# Substitutions in a nanobody against a BspA family protein

The target was a bacterial BspA family leucine-rich repeat surface protein.

Target sequence: MFDGARSFNQPLNSWNVSQVTNMSHMFAEAKSFNQPLDSWDTSNVTNMAGMFMEAKSFNQSLDSWNLTIREWKICFGD

Starting nanobody, numbered sequentially along the chain: QVQLQESGGGSVQAGGSLRLSCVASGSISSLNGMDWYRQAPGKQRELVAGITSNGVTRYGDFVKGRFTISRDNAKNTVYLQMDSLKPEDTAVYYCAAWELGRGSGIEEYWGHGTQVTVSS

The two are predicted to dock like this:
């Protein structure tokens, strides 16, 4: 969705993502994006692979998503 | 091959502070993050803290704000600042590094560990 959006950095925390199941590569190469996502309900997401691949500016906490260690690591994949 | 060298372990009284350091060397350009784990005698190894190459942090539930992970990319070093230490924090602390391989595989590298002892 925001894959390759190098300058995008708008707040997204108000979005309702509770029905989303696939977030793979959603912010891949979004090099300027660094907004909180801690209000997102990710409980139905089954694929987060590469979600933050090359998202060089992103450093927000994902603690509220309750990810396993493996799930957390996969988000930042190549 | 990645080598990890921990330092900064030692003995401290309860309530005290320690700062652990871990220097990564070798084939480190592809690392996606670095972590601290700990293992007390008779217990399973558990995550203390992790930090990704772009600065996203994660902590074990038991940390409760007492520890802070940070990194210095210029030195390929991660730190664990441990404050308000308790006897329950006594363990060997291990530095780990990780990178994603093909097919969402995770490649992990481990240091030899440094002892932290907290006496009451």

All structures and binding outcomes here were computed predictions, not measurements.

## Trial 1: T to H at position 57

Binder T57, in CDR2, only grazed target D63 and W72. There was reason to expect that H made binding neither stronger nor weaker. H57 still only brushed target W72, suggesting a peripheral position. The starting design remained the parent sequence, the base for further substitutions.

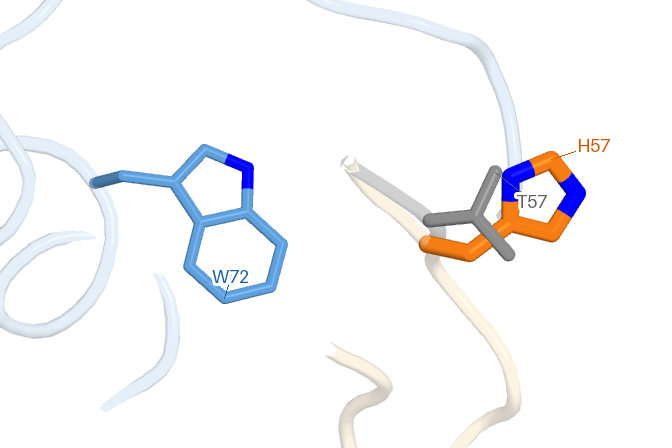
T to H at position 57 near target W72, with the old side chain gray, the new one orange and the target blue. Only one of the repeated predictions is pictured each time, with dashes for its possible hydrogen bonds; only those that persist from model to model count as bonds in the text.

## Trial 2: S to I at position 104

Binder S104, in CDR3, hydrogen-bonded through its backbone to target R70. In the variant, predicted binding was about as strong as in the parent sequence, which was retained. The hydrogen bond survived, probably because it did not depend on the side chain.

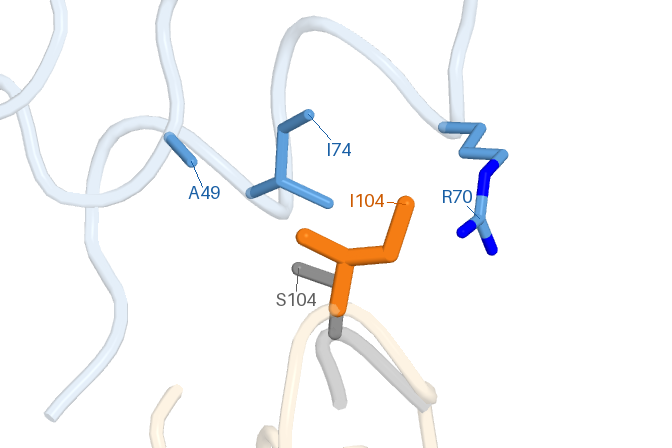
S to I at position 104, with target A49, R70 and I74.

## Trial 3: L to V at position 100

Binder L100, in CDR3, rested against target I74 and G77. When V was modeled there, the complex was greatly stabilized, and the variant became the parent sequence.

V100 kept those contacts and added target D78. Binder W98 also gained contact with target W72 and F76, and binder S104 with target I74. The shorter side chain may have let the whole loop settle closer to the target helix.

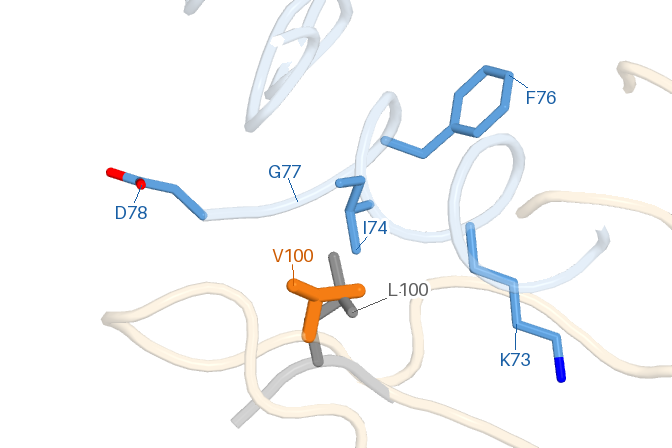
L to V at position 100, with target I74, G77 and D78.

## Trial 4: R to V at position 58

Binder R58, in CDR2, hydrogen-bonded to the backbone of target L67 and T68 and lay against target I69 and W72. Of the parent sequence and the variant, neither was the better predicted binder, so R stayed. V58 kept only the contact with target W72, suggesting that arginine's hydrogen bonds brought little net benefit.

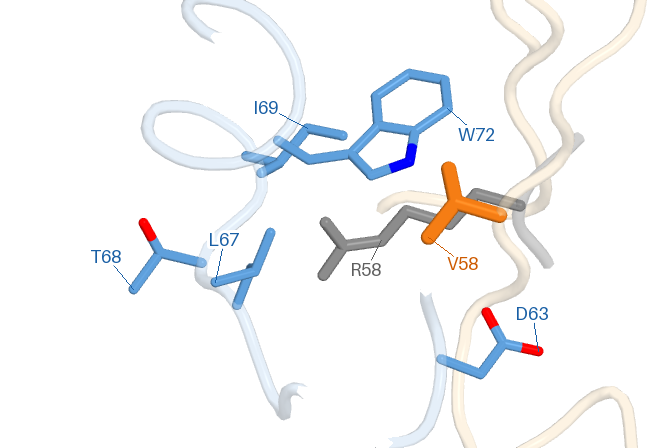
R to V at position 58, with target L67, T68, I69 and W72.

## Trial 5: N to W at position 32

Binder N32, in CDR1, hydrogen-bonded to the backbone of target F76. In predicted binding, W was a large step backward and was discarded. W32 only skimmed target F76, while binder W98 lost contact with that residue and binder V100 with target I74. The bulky ring probably both sacrificed a useful hydrogen bond and disturbed CDR3.

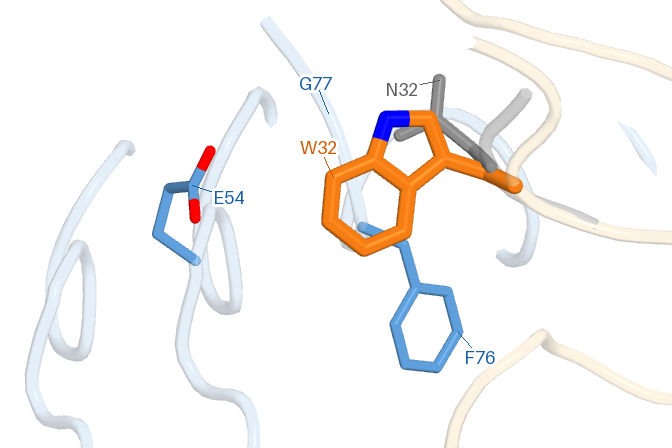
N to W at position 32, with target E54, F76 and G77.

## Trial 6: I to M at position 51

Binder I51, in CDR2, had only marginal contact with target W72. Put simply, the binder was predicted to stick much as before with M, and the parent sequence stood. M51 was equally marginal, so its flexibility apparently offered the interface nothing.

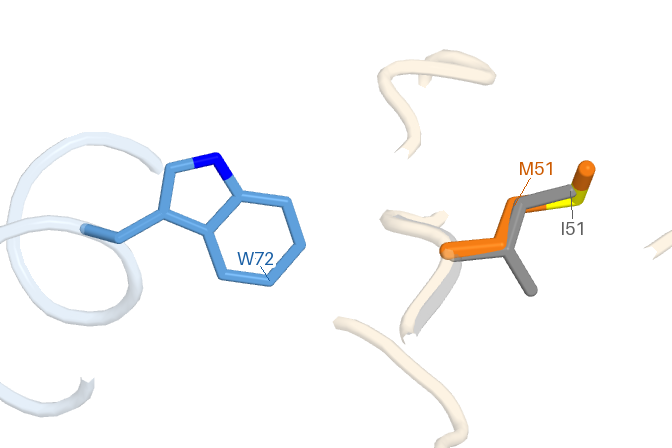
I to M at position 51, with target W72.

## Trial 7: D to Q at position 35

Binder D35, in CDR1, formed a salt bridge with target K73. There was reason to expect that Q made binding weaker, so D was kept. Q35 hydrogen-bonded to the lysine, but a neutral amide was probably a poor replacement for a complementary charge. Binder V56, W98 and V100 also lost some packing.

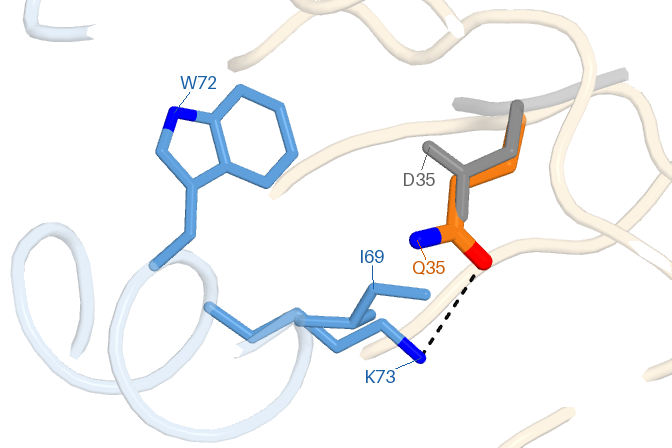
D to Q at position 35, with target I69, W72 and K73.

## Trial 8: R to D at position 58

Binder R58 reached target L67, T68, I69 and W72, and this substitution reversed its charge. In the variant, computed binding was far weaker than in the parent sequence, which was retained. D58 formed a salt bridge with target R70, and the nanobody adopted a different pose. A carboxylate probably suited the original nonpolar patch poorly.

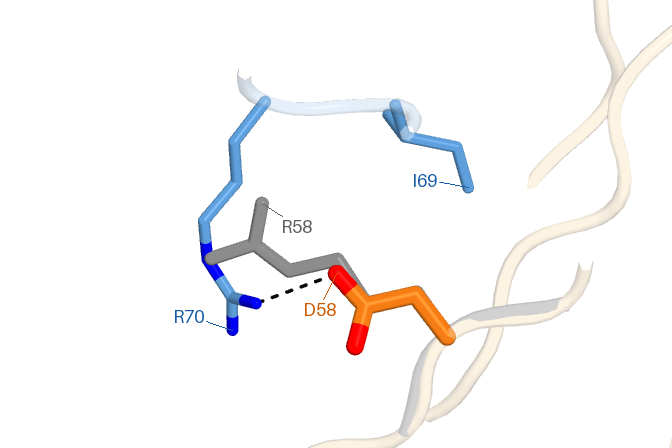
R to D at position 58, with target I69 and R70 and the old binder laid onto the new pose.

## Trial 9: D to F at position 35

Binder D35 paired with the positive charge of target K73. When F was modeled in its place, the complex was destabilized, and the substitution was dropped. F35 lay against target W72 and K73, while binder W98 lost contact with target F76. The added packing apparently could not repay the lost salt bridge.

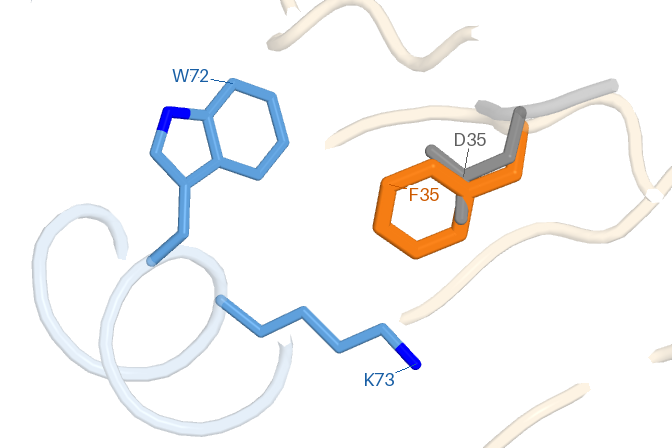
D to F at position 35, with target W72 and K73.

## Trial 10: T to S at position 52

Binder T52, in CDR2, sat against target W72 and F76. Of the parent sequence and the variant, the better predicted binder was the variant, which was carried forward.

S52 kept only the contact with target F76, but binder N54 now met that ring too. Removing threonine's methyl group may have let CDR2 fit more comfortably around it.

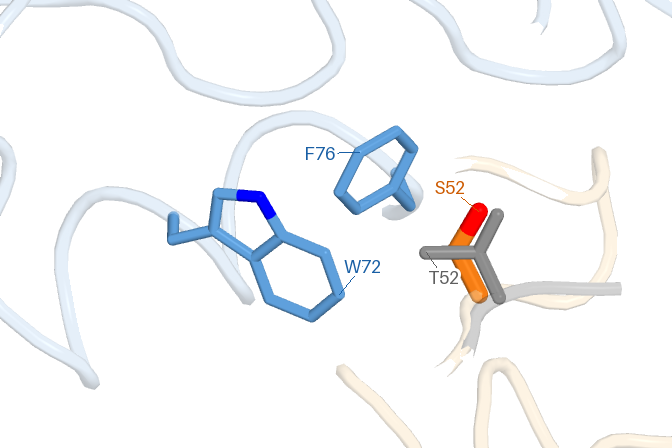
T to S at position 52, with target W72 and F76.

## Trial 11: G to F at position 50

Binder G50, in CDR2, scarcely reached target W72. In modeled binding, F was a major step backward, so G stayed. F50 pressed against target I69, W72 and K73, but binder R58 lost contact with target I69, and binder S104 with target I74. The ring probably crowded a space that glycine had left free.

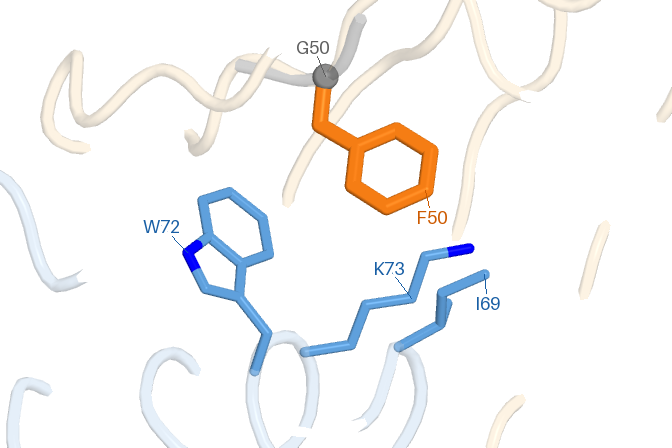
G to F at position 50, with target I69, W72 and K73.

## Trial 12: I to Y at position 51

Binder I51 only brushed target W72. In short, Y was expected to leave the binder sticking about as tightly, and it was not adopted. Binder S52 gained contact with target W72, but Y51 hardly engaged it. As with methionine, the side chain seemed to lie outside the working interface.

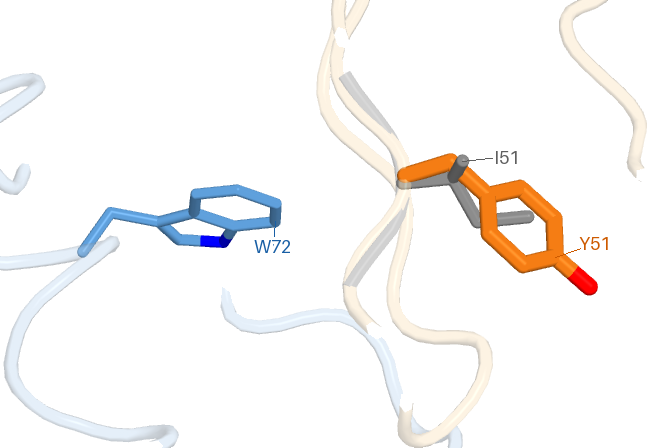
I to Y at position 51, with target W72.

## Trial 13: R to L at position 58

Binder R58 combined hydrogen bonds to the target backbone with packing against target I69 and W72. There was reason to expect that L made binding neither stronger nor weaker, and the parent sequence stood. L58 kept the packing without the hydrogen bonds. Together with the valine and aspartate variants, this suggested that arginine served mainly through its nonpolar stem.

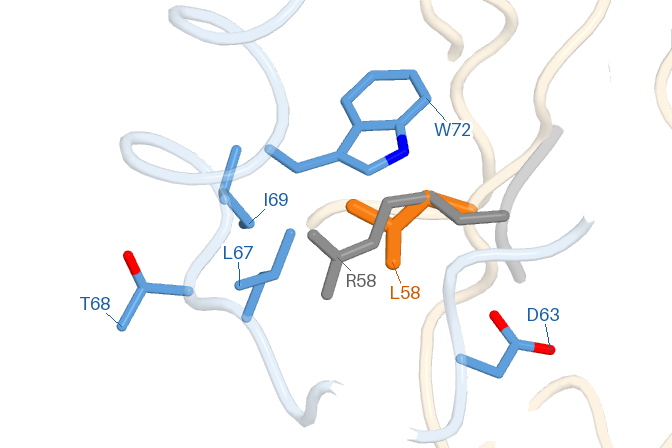
R to L at position 58, with target L67, T68, I69 and W72.

## Trial 14: D to Y at position 35

Binder D35 supplied a countercharge to target K73. In the variant, predicted binding was weaker than in the parent sequence, so D remained. Y35 both hydrogen-bonded to the lysine and lay along it, while binder N54 and W98 lost contact with target F76. Q, F and Y had all removed the negative charge, making that the likely common cause.

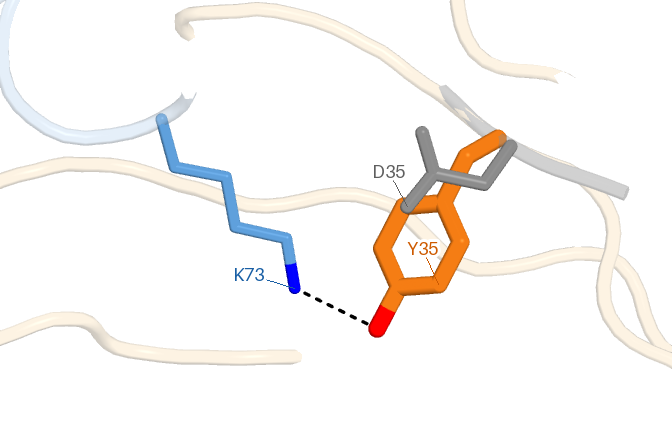
D to Y at position 35, with target K73.

## Trial 15: N to S at position 54

Binder N54, in CDR2, hydrogen-bonded to the backbone of target F52 and A55 and touched target F76. When S was modeled, the complex was stabilized, and the variant became the parent sequence.

S54 instead met target K56 and hydrogen-bonded to the backbone of target F58, while binder N32 gained packing against target F76. The smaller polar side chain may have fitted this target loop better.

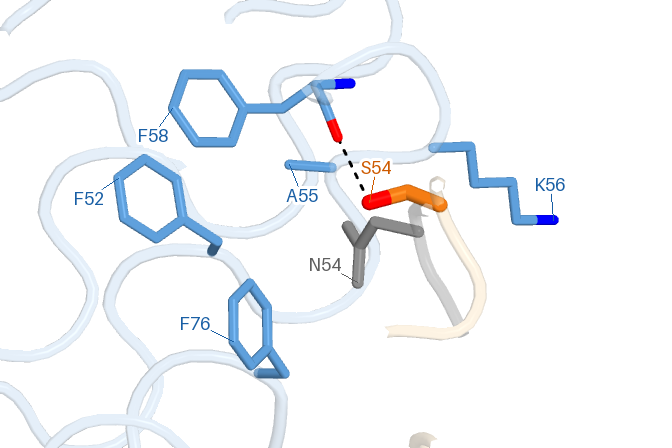
N to S at position 54, with target F52, A55, K56, F58 and F76.

## Trial 16: G to L at position 101

Binder G101, in CDR3, made glancing contact with target D78. Of the parent sequence and the variant, neither was predicted to bind better, so G was kept. L101 likewise hardly met the target and probably pointed toward solvent.

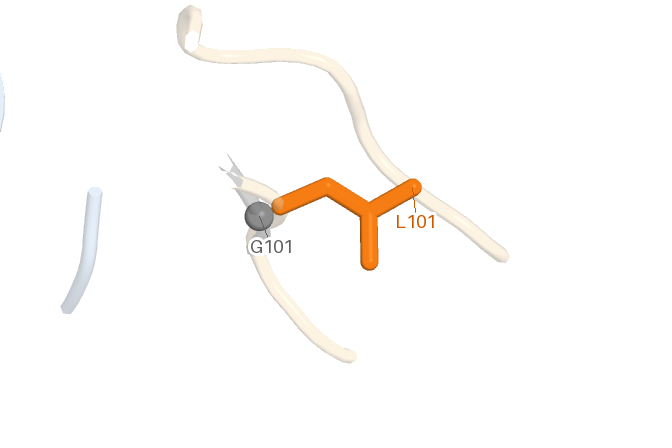
G to L at position 101, with no target residue close enough to be drawn.

## Trial 17: W to F at position 98

Binder W98, in CDR3, lay across target W72, K73 and F76. In predicted binding, F was a large step backward and was rejected. The variant could not be placed reliably on the target, so its contacts could not explain the result. Possibly the smaller ring could not span the surface that tryptophan had covered.

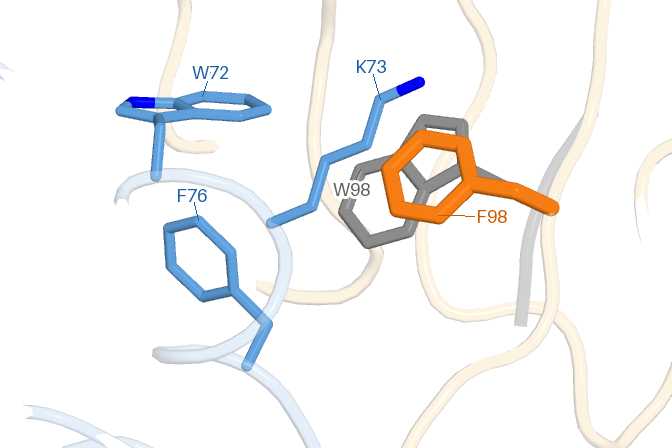
W to F at position 98, with target W72, K73 and F76 and the variant laid onto the earlier design's pose.

## Trial 18: V to R at position 100

Binder V100 nestled against target I74 and G77. Put simply, R was predicted to make the binder stick far less tightly, so V stayed. R100 hydrogen-bonded to the backbone of both residues and reached target D78. However, binder S104 and I106 lost packing against target I74, and binder N32 against target F76. The long side chain probably kept its neighbors from seating properly.

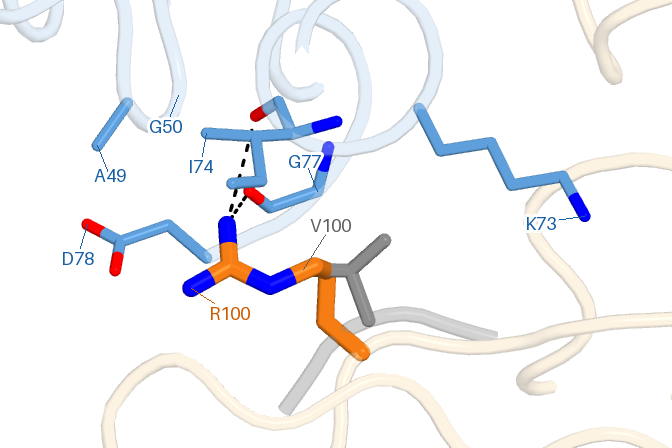
V to R at position 100, with target I74, G77 and D78.

## Trial 19: G to Q at position 103

Binder G103, in CDR3, hydrogen-bonded through its backbone to target D78. There was reason to expect that Q left binding about the same, and it was not carried forward. Q103 only grazed target R70 and D78, suggesting that the lost hydrogen bond had contributed little.

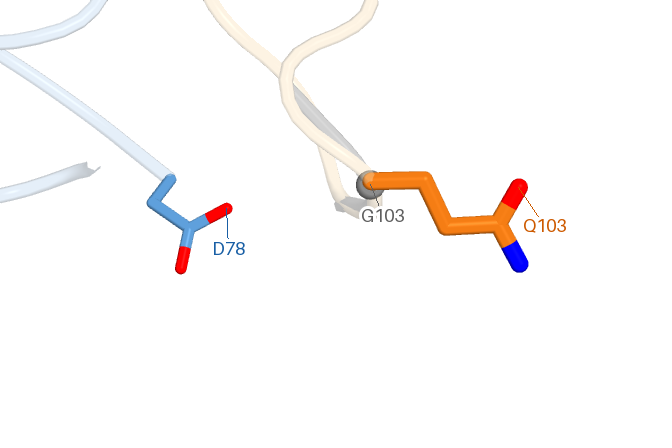
G to Q at position 103, with target D78.

## The resulting design

The best design combined L to V at position 100, T to S at position 52 and N to S at position 54. It was predicted to bind far better than the starting nanobody, with a confidently modeled interface.

Final sequence: QVQLQESGGGSVQAGGSLRLSCVASGSISSLNGMDWYRQAPGKQRELVAGISSSGVTRYGDFVKGRFTISRDNAKNTVYLQMDSLKPEDTAVYYCAAWEVGRGSGIEEYWGHGTQVTVSS

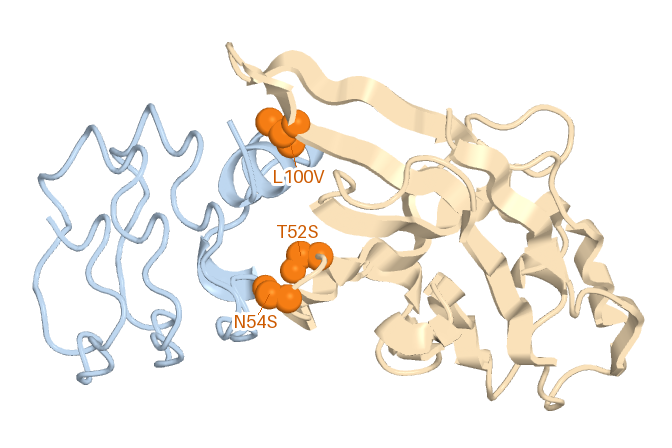
The whole final complex, with the target pale blue, the binder pale orange and the side chains that differ from the start as orange spheres.

## What this target wanted from a binder

The predictions favored a close fit around the target's helical residues I69, W72, K73, I74 and F76. On the binder, they favored the broad ring of W98, the negative charge of D35 opposite target K73, and the small polar N32 over a bulky ring. Binder L47, V56 and I106 added nonpolar packing, and binder E108 also paired with target K73, though none of these was varied.

Every predicted gain came from a modestly smaller binder side chain: nonpolar V at position 100, and polar S at positions 52 and 54. Position 58 accepted R, V or L, each offering nonpolar surface to target W72. Positions 51, 57, 101, 103 and 104 were indifferent to the substitutions tried.

The predictions argued against neutralizing binder position 35, placing D at 58, shrinking the ring at 98, or adding bulk at 32, 50 or 100. New contacts at a substituted position were a poor guide when they came at the expense of the surrounding fit.